Side-chain recognition of a DUF1653 protein by an antibody Fv

A protein surface that mixes aromatic rings, aliphatic groups, exposed backbone and charge poses a problem of both shape and solvation. A partner must cover the nonpolar atoms closely while compensating any polar group that it takes out of water. Here the surface belonged to a DUF1653 domain-containing protein from an unclassified Synechococcus, and the partner was an antibody Fv. All structures and effects on binding were computed, and none was measured.

Target sequence: MTDNDPQFQSHPEQGCIGWLVNTNRHQVVHYRPDPAPENAGWVLIRTYHYNPPRPPEPLNHRRVPYEDAIQTWTMMLKSGWRPCRAPAR

Starting antibody: VH: QVQLVQSGAEVKKPGSSVKVSCKASGGDFNLDSTHWVRQAPGQGLEWIGRIVPLFDMTNYNQKFKGRATITADKSTSTAYMELSSLRSEDTAVYYCARYLFKKKKGLTYWGQGTLVTVSS VL: QIQLTQSPSSLSASVGDRVTITCSASSSVNYLYWYQQKPGKAPKAWIYYASNLHSGVPSRFSGSGSGTDYTLTISSLQPEDFATYYCQQSRTYIFTFGGGTKVEIK

Here is the predicted structure of the unmutated complex.
Amino acid sequence: MTDNDPQFQSHPEQGCIGWLVNTNRHQVVHYRPDPAPENAGWVLIRTYHYNPPRPPEPLNHRRVPYEDAIQTWTMMLKSGWRPCRAPAR
Amino acid sequence: QVQLVQSGAEVKKPGSSVKVSCKASGGDFNLDSTHWVRQAPGQGLEWIGRIVPLFDMTNYNQKFKGRATITADKSTSTAYMELSSLRSEDTAVYYCARYLFKKKKGLTYWGQGTLVTVSS
Amino acid sequence: QIQLTQSPSSLSASVGDRVTITCSASSSVNYLYWYQQKPGKAPKAWIYYASNLHSGVPSRFSGSGSGTDYTLTISSLQPEDFATYYCQQSRTYIFTFGGGTKVEIK
């Protein structure tokens, strides 16, 4: 991880919570809490095709318990994924 | 090692709100969860809720939904708990406590507690 | 939400006594924890996953149980063990504490 990558934030403070990018895969992924009340403790993970300047295109999504989401996030960081701001549209 | 330092004691009138802070050092503030637990005088421990800052994820004890709001400021590694529509029954010591995600051994670090007194 | 019922709510015992505290869950739990609290102090994590002692916890303490029924045992009570003990579970990301068991000097 480097703080100098323009797609990175070392302190993701606002408006960019839960985004990871992998430029070699042309993908960006968003982790957010599942908004449904019955799914408390679940994280919605959305994957997009990422080919700027084109808008991100949805590829898939899945729901996992938040502990699994943290594990996936951590493994993705070790696999060439980096934190980023929400992609521009 | 994790250290949690809470804001000072507060005296409040019924119907008002209180916001207690919990500044953390050590651990991974974003990955760990920060929990709020209260204890009324002479009573047991009561879990209010928690936040996981990485995903801004919160969960609440049903008893406090609608009145409690838990937030985190990642830039200062500080968690907050706000309780609204205060009643005398809300008089308690309010603790923050840390659940370390990598250890998963329960609430291993606790703040010093913040006494909130609600008096008419 | 899962309810945790501790028994007894209080007990009086002498130094050297064997003490057993129970924690009963309204439905099966996966992770059961114990905390020790002395008056005026924050709770201390004591036992995790029903039976594992936290660092610094004396070996006279033990925990056991599974499913809905759990125990904390002190094999030979010492003066520093007079405190209140709480069980806690975290299934489904909702934490629940038992009502506590106060261990007092007889």

Residues are numbered sequentially along each chain, and those of the antibody are marked heavy or light. Each variant was compared with the parent sequence, meaning the best design up to that point.

Heavy F55L replaced a CDR-H2 phenylalanine that lay against target Y31, V43, A69, I70 and W73, spanning strand and helix. The substitution was predicted to make the antibody bind worse and was set aside. Leucine kept target Y31 and V43 and reached P33, but lost the helical residues. The smaller side chain apparently could not bridge both sides of this hydrophobic patch.

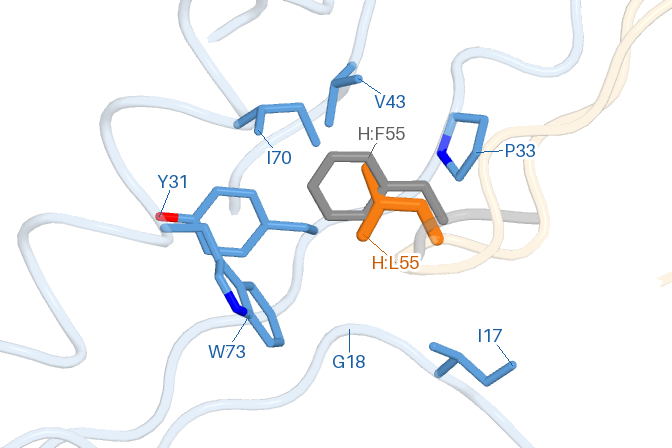
Heavy F55L, with the old side chain in gray, the new one in orange, and target residues including Y31, V43, I70 and W73 in blue. Only one of the repeated predictions is pictured each time, with dashes for its possible hydrogen bonds; the text counts only contacts that most of the models share.

Heavy L54Y altered the neighboring leucine, which rested on target W73. For this variant, modelled binding deteriorated sharply, and leucine stayed. No reliable bound arrangement emerged, so new contacts could not be assigned. The rigid phenol may have been too bulky for the space beside the tryptophan.

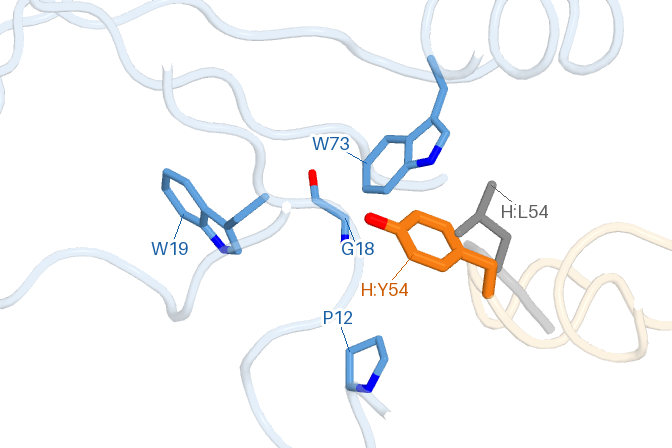
Heavy L54Y laid onto the parent's pose, near target P12, G18, W19 and W73.

Heavy M57V shortened a CDR-H2 methionine that touched target P33, G41 and Y66. With this substitution the antibody was expected to bind worse, and the parent sequence stood. Valine still met target P33 and G41 but no longer Y66, suggesting that a short, β-branched side chain lacked the necessary reach.

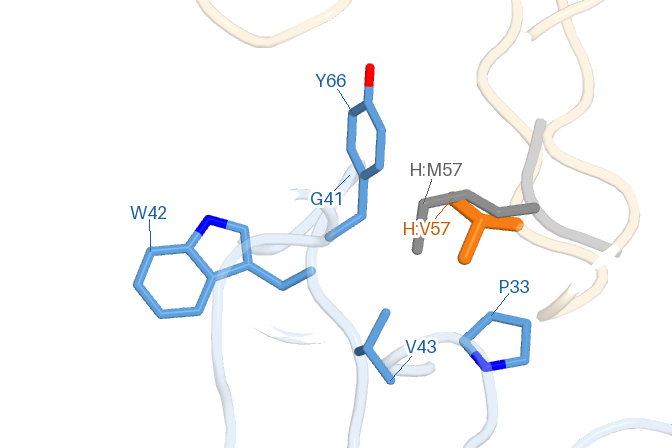
Heavy M57V beside target P33, G41, W42, V43 and Y66.

Heavy L54M exchanged the leucine on target W73 for an unbranched hydrophobic residue. Computed binding was worse than that of the parent sequence, which was retained. Methionine touched the same tryptophan, so the contacts alone did not explain the loss. Its greater flexibility may have made it costlier to hold in place.

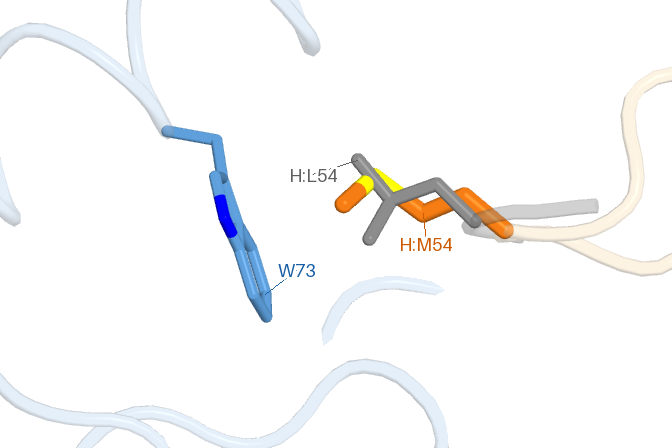
Heavy L54M next to target W73.

Heavy Y99L replaced a CDR-H3 tyrosine that had no persistent contact with the target. The model indicated an interface of about the same strength, and the substitution was not adopted. Leucine made no lasting contact either, consistent with a position that contributed little in this parent sequence.

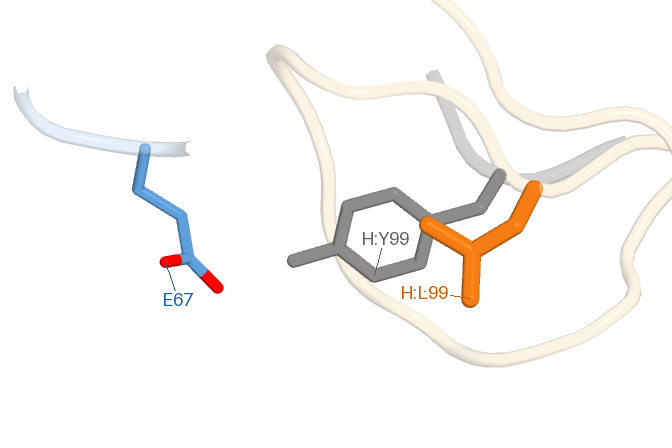
Heavy Y99L with target E67.

Heavy M57T put a small polar residue in place of the methionine against target P33, G41 and Y66. Predicted affinity fell steeply, and methionine was kept. The complex could not be modelled with confidence. Threonine shares valine's short, branched shape, and its hydroxyl probably added a desolvation penalty in largely nonpolar surroundings.

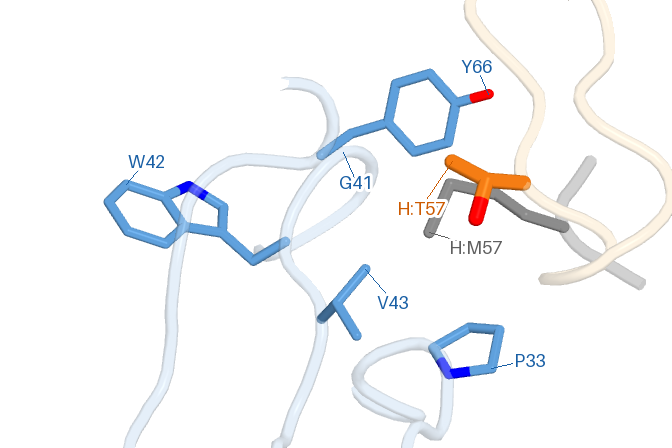
Heavy M57T with target P33, G41, W42, V43 and Y66.

Light Y93G removed a CDR-L3 side chain that lay on target G41, Y66 and E67. The antibody was predicted to bind about as well as before, so the parent sequence was unchanged. Glycine only grazed target Y66, while heavy M57 gained contacts with target W42 and V43. That closer packing may have offset the missing ring.

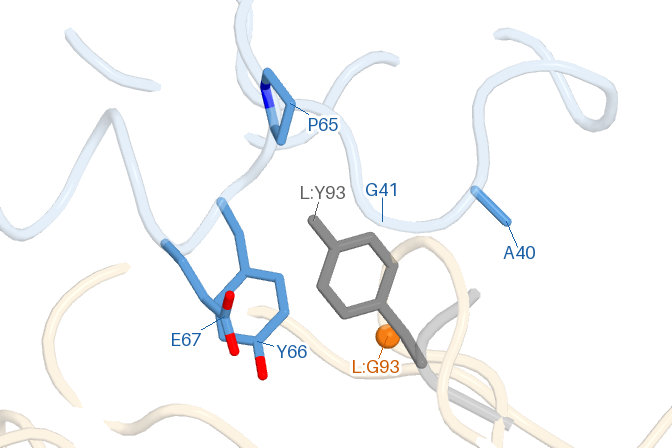
Light Y93G beside target A40, G41, P65, Y66 and E67.

Heavy N59D introduced a negative charge at a CDR-H2 position that just brushed target loop residues A40 and G41. For this variant, modelled binding improved, and it became the parent sequence. Aspartate settled against target A40, and heavy M57 reached target W42. In CDR-H3, heavy Y99 formed a hydrogen bond to target E67, and heavy K104 also met that glutamate. Because aspartate and asparagine are nearly the same size, the gain plausibly came from small adjustments across the interface.

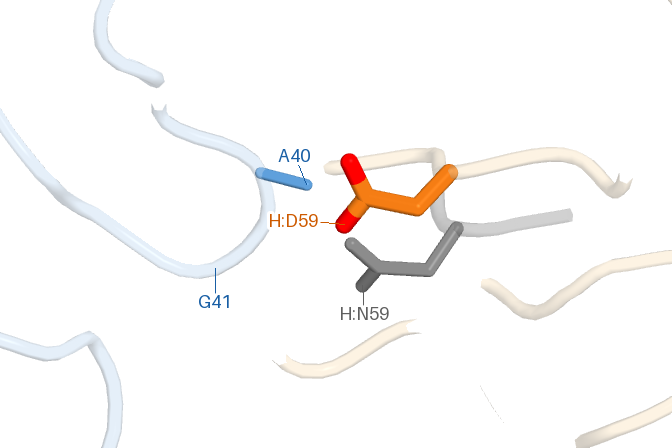
Heavy N59D next to target A40 and G41.

Light N30K placed a positive charge at a CDR-L1 position with no stable target contact. With this substitution the antibody was expected to bind worse, and it was dropped. Lysine did not engage the target either. Heavy R50 gained packing and a hydrogen bond with target Y66, but heavy D59 lost target A40, and heavy Y99 and K104 lost their interactions with target E67. These losses may account for the result, although how the lysine caused them was unclear.

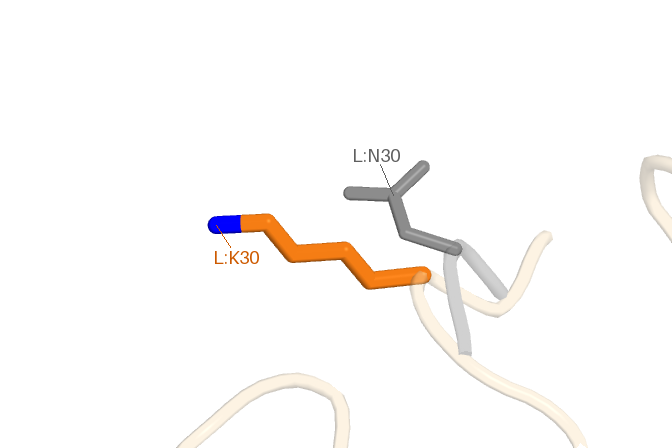
Light N30K, with the parent antibody laid onto the variant's pose and no target residue near enough to draw.

Light F95Y added a hydroxyl to a CDR-L3 ring that made no sustained contact with the target. Computed binding was better than that of the parent sequence, and the substitution was carried forward alongside heavy N59D. Tyrosine likewise stayed off the target. Heavy Y99 gained packing against target E67 as heavy K104 lost it. This exchange did not clearly explain the improvement, which may have arisen indirectly through the positioning of neighboring loops.

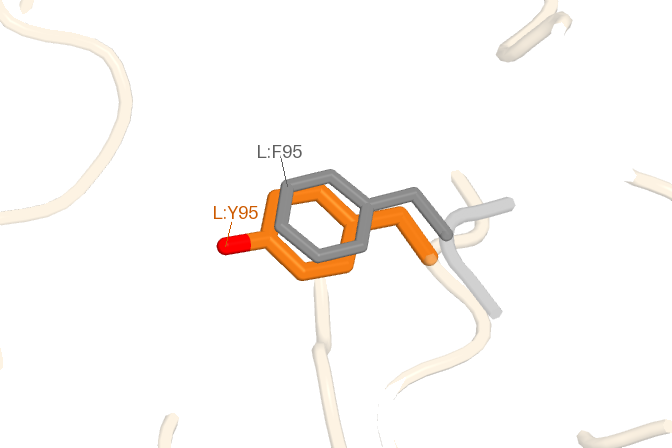
Light F95Y, with no target residue close enough to show.

Heavy V52R replaced a compact CDR-H2 valine resting on target Y66 with a long, charged residue. The model indicated a much weaker interface, and valine was retained. Arginine still touched target Y66, but the antibody shifted, bringing heavy F55 and F101 onto that ring. Heavy M57 lost target W42, and heavy D59 lost both its packing on target A40 and a hydrogen bond to the backbone of target G41. Accommodating arginine seemingly pulled CDR-H2 away from the target loop.

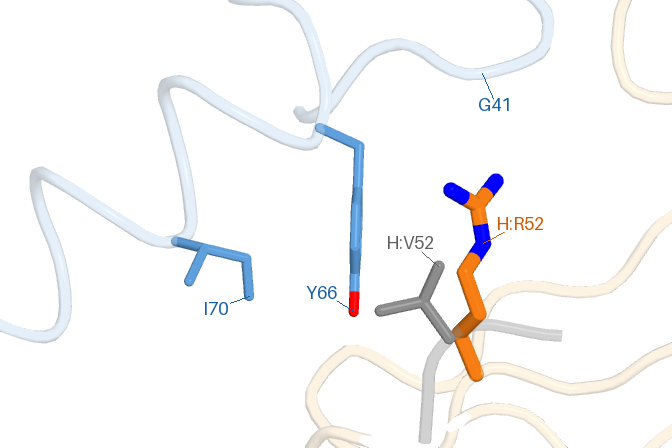
Heavy V52R near target G41, Y66 and I70.

Light Y93G was then made in the parent sequence carrying heavy N59D and light F95Y, where the tyrosine at light position 93 touched target A40, G41, P65 and Y66. Predicted affinity went up, and this variant became the parent sequence. Glycine again only skimmed target Y66, but light T92 now lay against target G41. Removing the ring may have let CDR-L3 approach the target loop more closely. Since the same substitution had earlier been neutral, its benefit appeared to depend on one or both intervening changes.

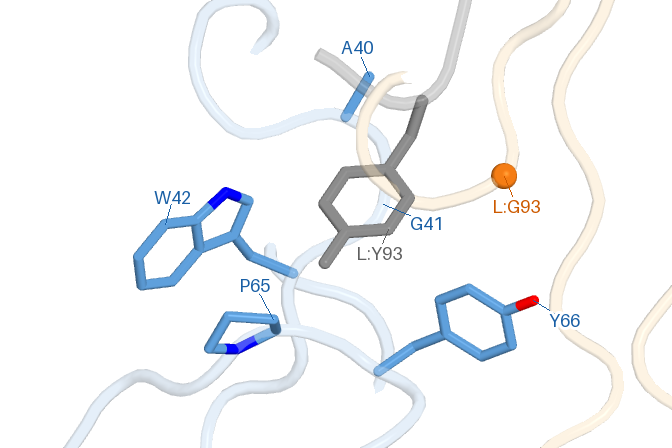
Light Y93G with target A40, G41, W42, P65 and Y66.

Heavy F55I put a β-branched residue in place of the ring spanning target Y31, V43, A69, I70 and W73. It was predicted to make the antibody bind far worse and was discarded. Isoleucine kept only target V43, and the antibody moved. Heavy L31 left target T74, light I94 left target A40, and a salt bridge between heavy K104 and target E67 broke. Together with the leucine variant, this suggested that the broad, flat ring anchored the antibody in a way that hydrophobicity alone could not.

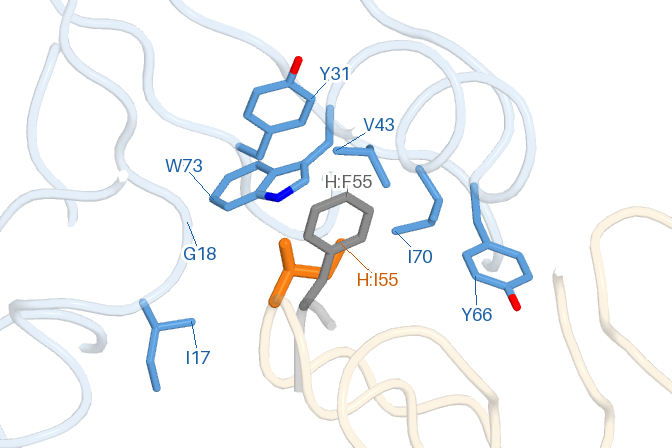
Heavy F55I among target residues including Y31, V43, Y66, I70 and W73.

Heavy M57L changed a methionine that by then contacted target P33, G41, W42, V43 and Y66. Modelled binding persisted essentially unchanged, and the parent sequence was kept. Leucine touched only target P33 and Y66. It branches farther from the backbone than valine or threonine, and its ability to span these residues was probably sufficient.

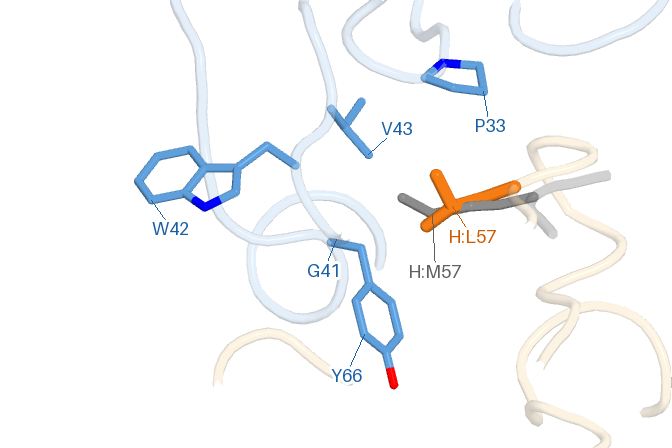
Heavy M57L beside target P33, G41, W42, V43 and Y66.

Heavy S33W placed an indole at a CDR-H1 position where serine lightly touched target Y66. With this substitution the antibody was expected to bind far worse, and serine remained. No dependable model of the complex was obtained. A likely explanation was that the gap beside the target helix was too narrow for tryptophan.

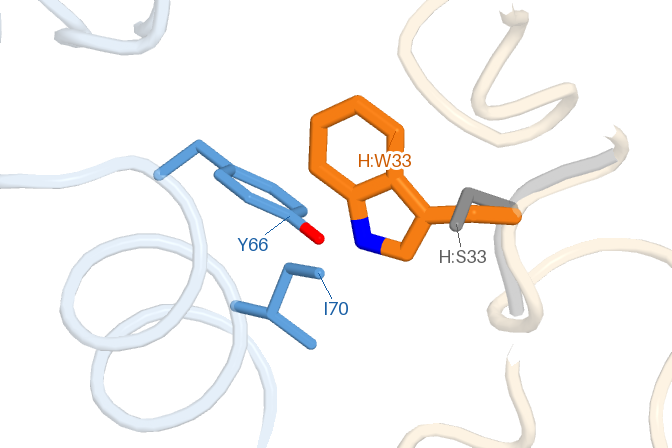
Heavy S33W laid onto the parent's pose, near target Y66 and I70.

The best design overall combined heavy N59D, light F95Y and light Y93G. Its predicted binding was far better than that of the starting antibody, and its interface was modelled with confidence.

Final antibody: VH: QVQLVQSGAEVKKPGSSVKVSCKASGGDFNLDSTHWVRQAPGQGLEWIGRIVPLFDMTDYNQKFKGRATITADKSTSTAYMELSSLRSEDTAVYYCARYLFKKKKGLTYWGQGTLVTVSS VL: QIQLTQSPSSLSASVGDRVTITCSASSSVNYLYWYQQKPGKAPKAWIYYASNLHSGVPSRFSGSGSGTDYTLTISSLQPEDFATYYCQQSRTGIYTFGGGTKVEIK

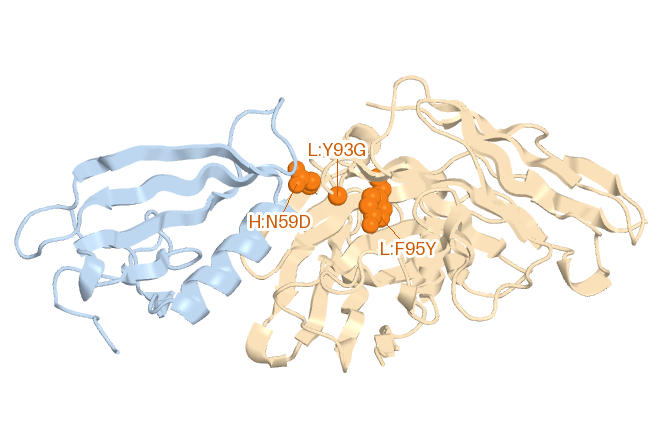
The final complex, with the target in pale blue, the antibody in pale orange and the side chains that differ from the start as orange spheres.

For this target, the predictions favored a hydrophobic core supplied by CDR-H2. It comprised phenylalanine at heavy 55 between strand and helix, leucine at heavy 54 against target W73, compact valine at heavy 52 against target Y66, and methionine or leucine at heavy 57 to span target P33 and Y66. In the final model, heavy L31 and F101 covered more of the helix, while heavy Y99 and K104 met target E67 with a hydrogen bond and a salt bridge. At the target loop containing A40 and G41, the predictions favored aspartate at heavy 59 and, once that and tyrosine at light 95 were present, glycine at light 93, beside which light T92 hydrogen-bonded to the backbone of target A40. They disfavored aliphatic replacements at heavy 55, short β-branched residues at heavy 57, tyrosine or methionine at heavy 54, lysine at light 30, and bulky side chains at heavy 33 or 52 beside target Y66.